Mutating a nanobody against archaeal RepA

An arginine on a β-strand of the archaeal replication protein RepA sits amid the site that this 124-residue nanobody is modelled to cover, with hydrophobic, acidic and other basic side chains around it. Every structure and every effect on binding here is computed, a judgement drawn from how a predicted interface is rated and not from a measurement.

Target sequence: MRYRSVEKDIVEIKEDDKRVSIVGTVVRKNTTKYSMIVDDGTGEIEVYTDTLFDIGNLVRVIGRIFKDDTSRLSINAEIVQDFSGFDVALYQKVRIMEGKL

Starting nanobody: EVQLVESGGGVVQPGGSLRLSCAASGFTFSTYGMYWYRQAAGIERELIAAIFPLGGTYYVDSVKGRFTISRDNSENTMYLQMNSLRAEDTGLYYCAREKDPDWVSLYEEYFDSWGQGTLVTVSS

A model of the two together, with the target as the first chain:
């Protein structure tokens, strides 16, 4: 594997991160260019993917960072997973205990 | 100017039905996603259902199987058929329009037009 994804809060994402993993809620969908906006409570980011999830779904997104047409950072998704049964509070607690936040 | 006018609210017993209408004017109705929101007392407005320009629909889990959103583009009107009503469905029901016709959005900051609301009361 050439790149490992870095688990991040959306507000922390930088152009140099290359490949990231985020967890957030789908808050907006664009049906003409096959993208969705994901919000993790720290920020919003556009995620490009062929498989759009429903508004309100909690998802995990793993993908590559790029600048879109508006020069904003976006994710070209490699994996999008339905996390709707996932305990986000416990996940964040585990990340803090591991020293990753 | 964009106008959205809801109608069809009223008082109904649990298990009953109501049909809400949202009459739209001042824009090309057929190209916009349209939305139903509701607001119970002391709670923020919540998304109930959406209907996309190409006919797809979305429902929150709490209303799936009980509510049906539809639209008639020739009449510039959206509908919400509400069946098997419960006390928790009581609230002020609003229709709304997304400011960008290519998007469907959860957050009301992306909506630029709202109706005044129609009151639905479900009481025994």
């Amino acid at each position: 594997m050439r790149y490992r994804s870095v688990e991040k809060d959306i507000v922390e994402i930088k152009e140099d991160d290359k490949r990231v993993s985020i967890v957030g809620t789908v808050v907006r969908k664009n049906t003409t260019k096959y993208s969705m906006i994901v919000d993790d409570g720290t920020g919003e980011i556009e995620v490009y993917t062929d498989t759009l999830f429903d508004i309100g779904n909690l998802v995990r997104v793993i993908g590559r960072i790029f600048k879109d047409d508006t020069s904003r950072l976006s994710i070209n998704a490699e994996i999008v997973q339905d996390f709707s049964g996932f305990d986000v509070a416990l996940y964040q607690k585990v990340r803090i205990m591991e020293g990753k936040l | 100017e964009v106008q959205l006018v809801e109608s069809g609210g009223g008082v109904v017993q649990p298990g009953g039905s109501l049909r809400l209408s949202c009459a739209a004017s001042g824009f090309t109705f057929s190209t916009y996603g349209m939305y139903w929101y509701r607001q119970a007392a002391g709670i923020e407005r919540e998304l109930i259902a959406a209907i996309f320009p190409l006919g797809g629909t979305y429902y929150v889990d709490s209303v799936k199987g009980r509510f049906t959103i539809s639209r008639d583009n020739s009449e510039n009107t959206m509908y919400l058929q509400m069946n098997s009503l419960r006390a928790e469905d009581t609230g002020l029901y609003y229709c709304a329009r997304e400011k960008d016709p290519d998007w469907v959005s959860l957050y009301e900051e992306y909506f630029d037009s709202w109706g005044q609301g129609t009151l639905v009361t479900v009481s025994s």

Numbering is sequential along each chain and follows no antibody scheme. In the starting model, the nanobody's CDR3 lies along the target, making backbone hydrogen bonds to RepA's V27, K29 and T31 and placing side chains around the arginine, R28. Each variant is compared with the parent sequence, meaning the best design so far.

The first variant is E98→Q, at a CDR3 glutamate that forms a salt bridge with target R28. Predicted affinity falls sharply, and the nanobody can no longer be placed with confidence. Glutamine keeps nearly the same shape, so the negative charge is probably what matters.

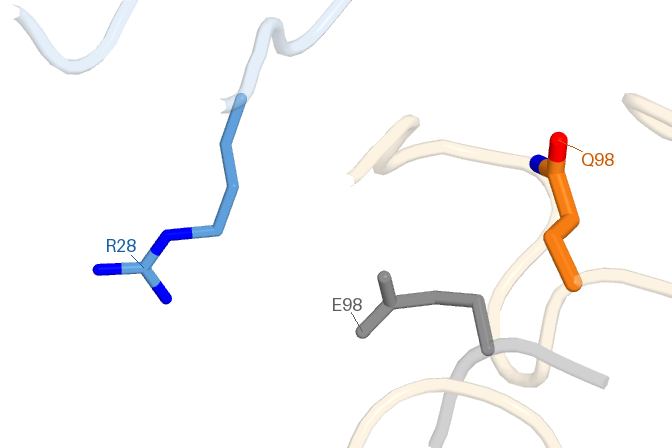
E98→Q beside target R28, with the old side chain in gray, the new one in orange and target residues in blue. Dashes in these pictures mark polar contacts in a single prediction; a bond that most other predictions lack is treated as absent in the text.

D100→Q changes a CDR3 aspartate that only grazes target R28. The variant ranks lower and yields no dependable binding geometry. Even with little direct contact, an acid here may help offset the arginine's charge.

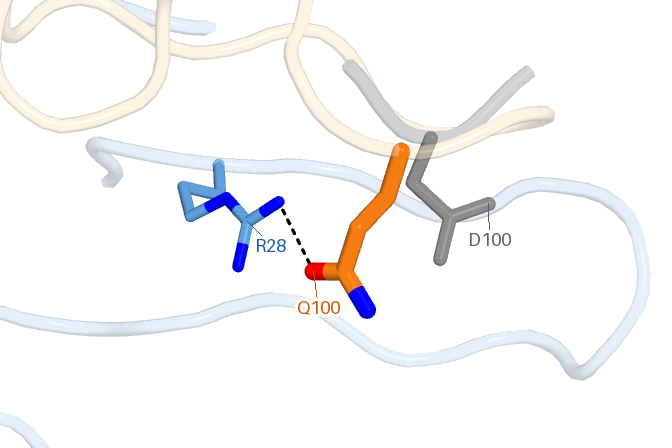
D100→Q, shown with target R28.

V104→E alters a CDR3 residue whose backbone hydrogen-bonds to that of target K29. Predicted affinity rises, and E104 enters the parent sequence. The backbone bond remains, while the glutamate packs against target K29 and I55 and forms a salt bridge with K29. The gain likely comes from adding a longer, oppositely charged side chain where the backbone is already held.

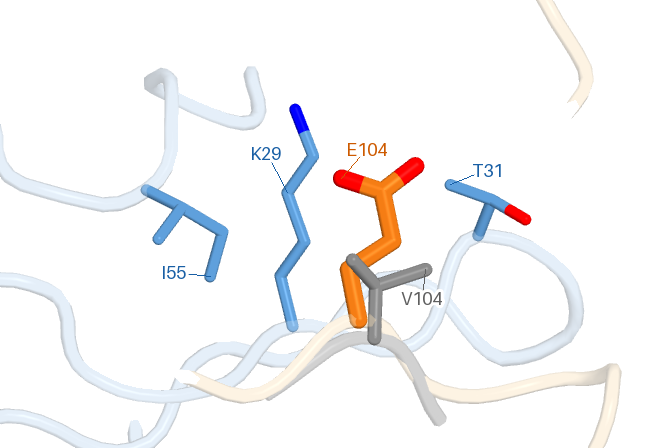
V104→E with target K29, T31 and I55.

D102→L replaces a CDR3 aspartate that, in the parent sequence, hydrogen-bonds to target T32. The mutation is predicted to be beneficial and is carried forward. Leucine only brushes target K29, N30 and T32, but elsewhere the nanobody gains a salt bridge from D100 to target R28 and a hydrogen bond from Y110 to target E44. Removing the aspartate may let the loop settle more favorably.

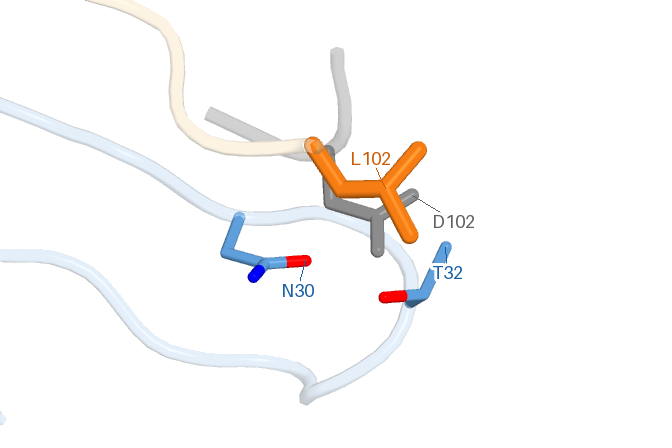
D102→L near target N30 and T32.

L102→G removes that lightly touching side chain altogether. Predicted affinity is about unchanged, and L102 stays. Glycine makes a backbone hydrogen bond to target N30. This suggests that the earlier gain owes more to losing aspartate than to acquiring leucine.

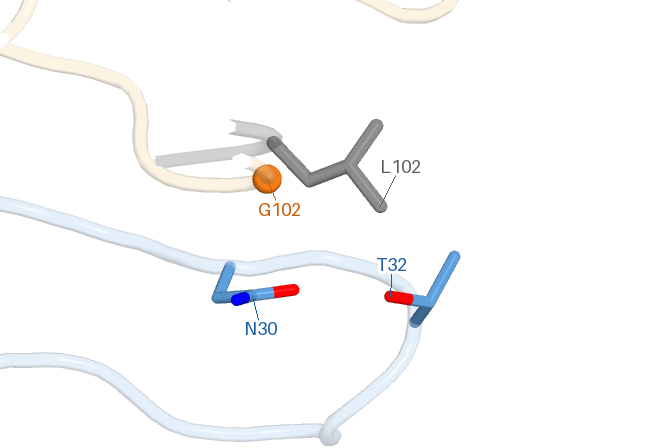
L102→G near target N30 and T32.

F111→I changes a CDR3 residue with no persistent contact to RepA. The variant ranks about level with the parent sequence, which keeps F111. Isoleucine has no lasting contact either, which probably explains the indifference.

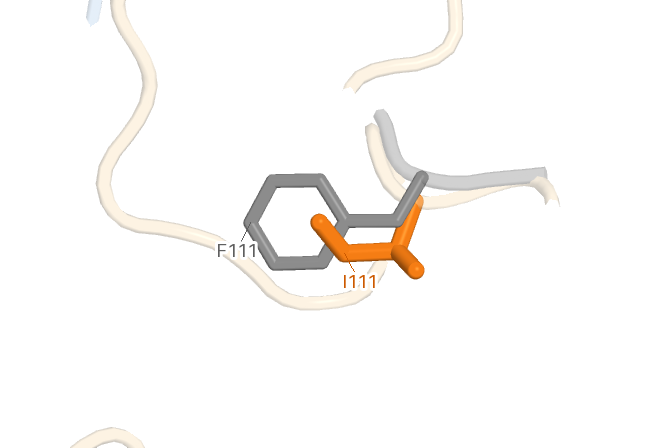
F111→I, with the old nanobody overlaid on the new pose and no target residue near enough to draw.

E98→D, K99→R and E109→K arrive together in CDR3. Beforehand, E98 forms a salt bridge with target R28, K99 lies near that same positive charge, and E109 sits close to another acid, target E44. This variant is expected to be a stronger binder and becomes the parent sequence. D98 keeps the salt bridge, R99 remains near R28, and K109 now forms a salt bridge with E44. Turning repulsion into attraction at 109 is a plausible cause, although this variant does not separate the mutations.

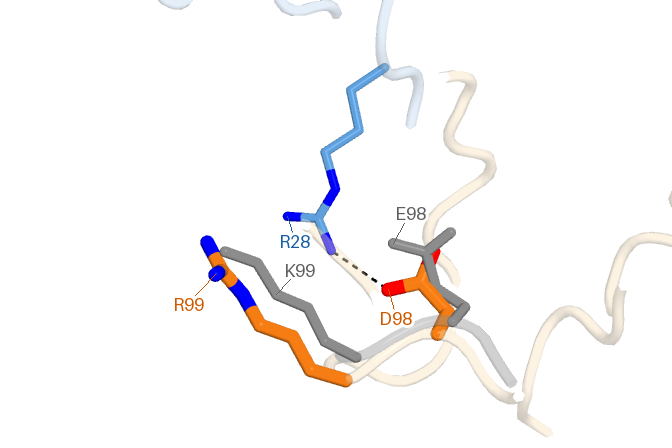
E98→D and K99→R around target R28.

The next variant combines L54→N in CDR2 with Y107→N and Y110→I in CDR3. L54 scarcely reaches target T31. Y107 lies against target V27 and D39 and hydrogen-bonds to D39, while Y110 rests on target R28 and hydrogen-bonds to E44. The variant ranks far lower, with no reliably placed complex. Losing both aromatic rings and their hydroxyls may be responsible, but no single mutation can be blamed.

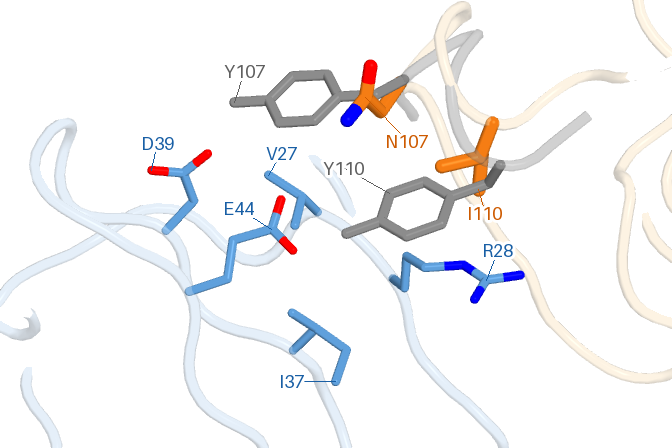
Y107→N and Y110→I with target V27, R28, I37, D39 and E44.

W103→M replaces the CDR3 tryptophan that spreads across target R28, K29, N30 and K33. Predicted affinity decreases. Methionine keeps the contacts except that with K33, and the nanobody's S105 stops packing against R28. New packing of F52 on target I55 and L102 on target T32 apparently cannot make up for the broad indole ring.

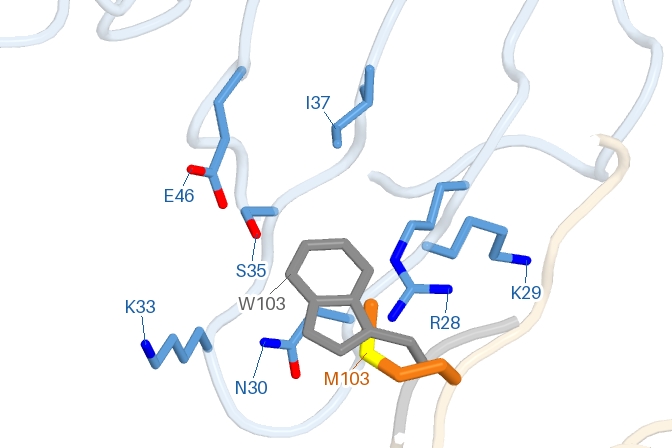
W103→M among target residues including R28, K29, N30 and K33.

S105→W changes a CDR3 serine that sits against target R28 and hydrogen-bonds to it. The mutation is predicted to be strongly deleterious, and the model finds no convincing arrangement of the pair. Tryptophan lacks the hydroxyl and is probably too bulky for this spot.

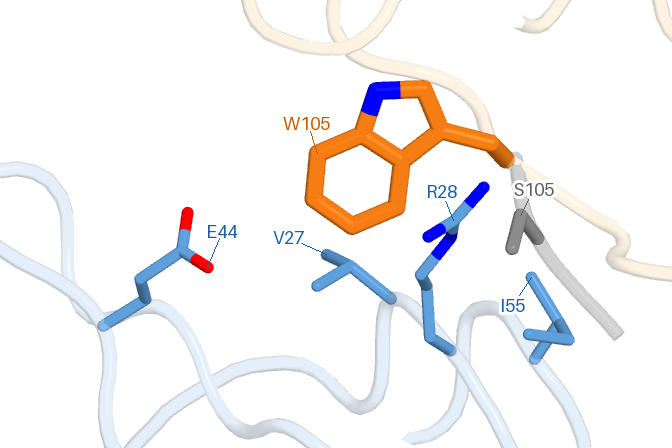
S105→W with target V27, R28, E44 and I55.

R99→K restores the original lysine where the nanobody's arginine lies close to target R28. The change is predicted to be neutral, so R99 is retained. Lysine leaves the same like charges near each other. The earlier triple mutation therefore probably draws its benefit from position 98, position 109 or both.

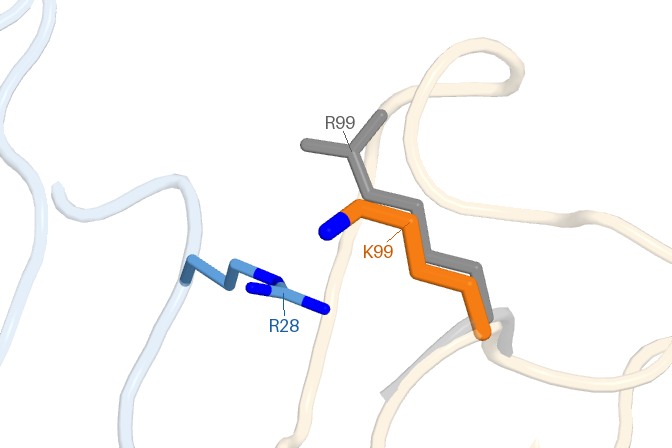
R99→K beside target R28.

L102→Y, W103→Q and K109→H are tried together. In the parent sequence, L102 skims target K29, N30 and T32, W103 covers target R28 through N30 and K33, and K109 pairs with target E44. The result is expected to be a weaker binder. Y102 hydrogen-bonds through the backbone to target T31 and packs against T32, Q103 hydrogen-bonds to R28 but no longer covers K29 or K33, and H109 makes a hydrogen bond to E44 in place of the salt bridge. The new bonds may not repay the lost ring and charge pair, though the effects are entangled.

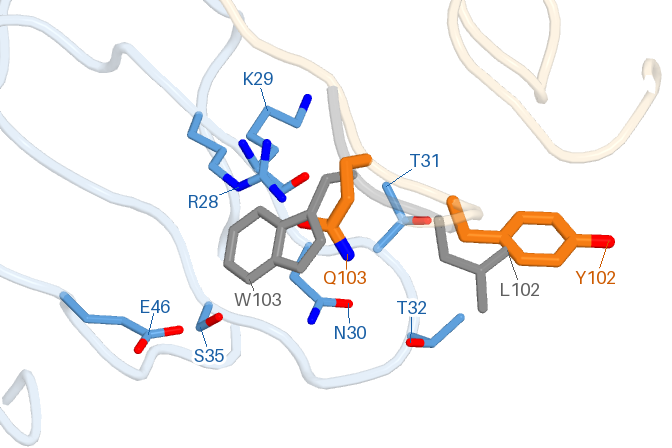
W103→Q and L102→Y with target residues including R28, N30, T31 and T32.

Y110→E puts an acid in place of the tyrosine that rests on target R28 and hydrogen-bonds to target E44. Predicted affinity falls. Glutamate still packs against R28 and even forms a salt bridge with it, but it also brings negative charge close to E44, and packing shifts elsewhere in CDR3. Between opposite charges, a neutral aromatic hydrogen-bond donor seems the better fit.

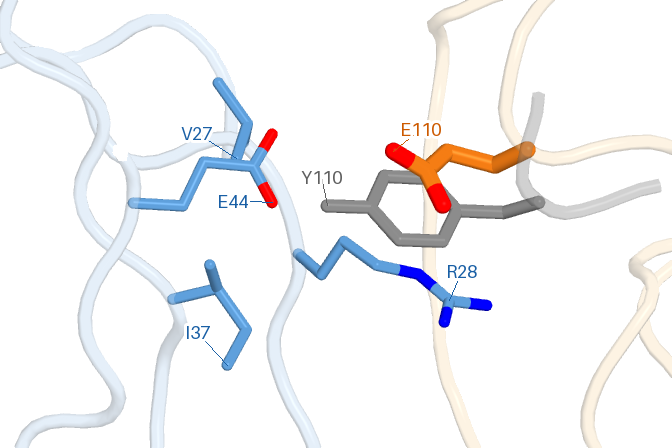
Y110→E with target V27, R28, I37 and E44.

Another variant carries L102→D, W103→Y and E104→A. It alters the lightly engaged leucine, the tryptophan lying over target R28 through N30 and K33, and the glutamate paired with target K29. Predicted affinity decreases steeply. D102 contacts target T31 and T32, Y103 hydrogen-bonds to N30 but misses K33, and A104 keeps its backbone bond and packing without the salt bridge. The loss agrees with the earlier single mutations at these positions, but each one's share is unknown.

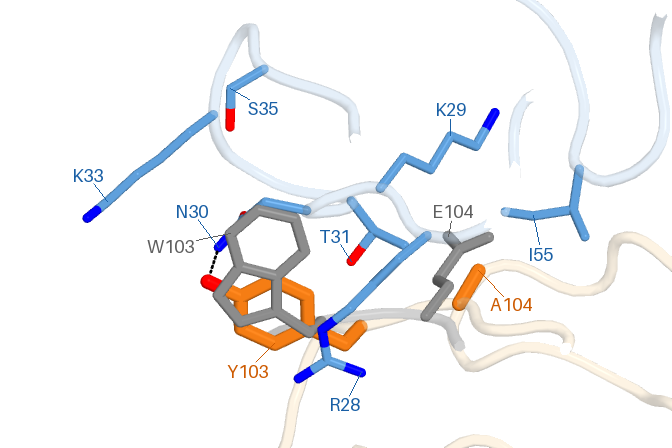
W103→Y and E104→A with target residues including K29, N30, K33 and I55.

Y58→A in CDR2 is combined with Y107→F and Y110→R. In the parent sequence, Y58 makes only glancing contact with target I55, Y107 engages target V27 and D39, and Y110 spans target R28 and E44. This variant is expected to be a much weaker binder, and its placement is too uncertain to read contacts from. Phenylalanine lacks the hydroxyl for D39, and arginine would put positive charge beside R28. Either could contribute, as could the loss of Y58.

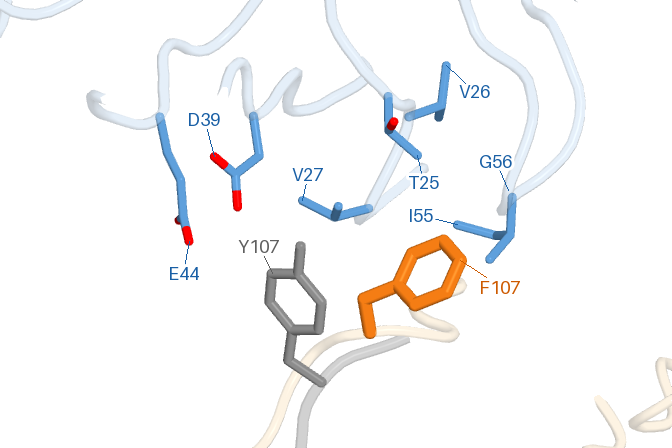
Y107→F, with the variant overlaid on the earlier design's pose, near target residues including V27, D39 and I55.

P101→Q, Y107→W and Y110→D change a CDR3 proline that just reaches target N30, along with the same tyrosines over target V27, D39, R28 and E44. The combination ranks far lower. Q101 remains marginal, while W107 loses D39 and hardly meets V27. D110 forms a salt bridge with R28, but the nanobody's S105 loses its hydrogen bond to that arginine and L106 its packing on V27. Disturbed packing along the strand plausibly outweighs the new charge pair.

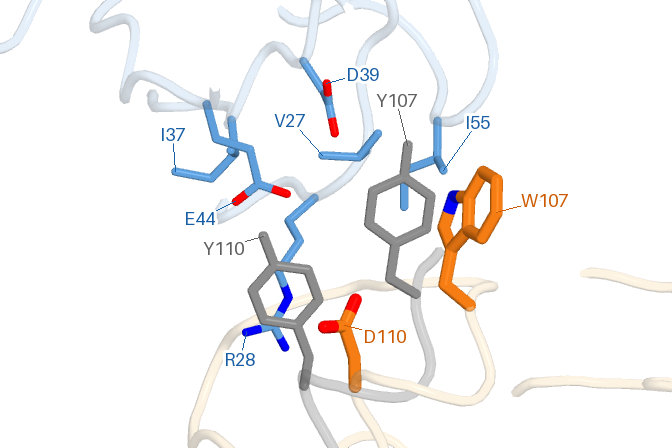
Y107→W and Y110→D with target residues including V27, R28, D39 and E44.

The best design overall carries E98→D, K99→R, D102→L, V104→E and E109→K. It ranks far higher than the starting nanobody, and its interface is predicted with confidence.

Final nanobody: EVQLVESGGGVVQPGGSLRLSCAASGFTFSTYGMYWYRQAAGIERELIAAIFPLGGTYYVDSVKGRFTISRDNSENTMYLQMNSLRAEDTGLYYCARDRDPLWESLYEKYFDSWGQGTLVTVSS

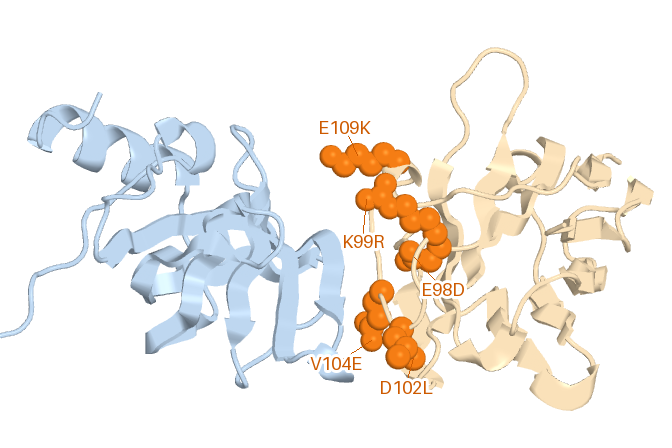
The whole final complex, with RepA in pale blue, the nanobody in pale orange and side chains that differ from the start as orange spheres.

The predictions favor a CDR3 that pairs its backbone with target V27 and K29, through nanobody positions 106 and 104, and surrounds target R28. Around that arginine they favor acids at 98 and 100, a small hydrogen-bonding serine at 105 and a broad tryptophan at 103. Charge matching extends outward, with glutamate at 104 for target K29 and, on less direct evidence, lysine at 109 for target E44. The nanobody's L106 covers the hydrophobic target residues V27 and I55. Tyrosines at 107 and 110 combine packing with hydrogen bonds to target D39 and E44, although Y107 is only ever changed alongside other residues.

There is some latitude in the nanobody: leucine or glycine at 102, lysine or arginine at 99, and phenylalanine or isoleucine at 111. The predictions disfavor neutralizing the acids near R28, aspartate at 102, a smaller side chain at 103, bulk at 105, and trading the tyrosine at 110 for an acid, even when that adds a salt bridge.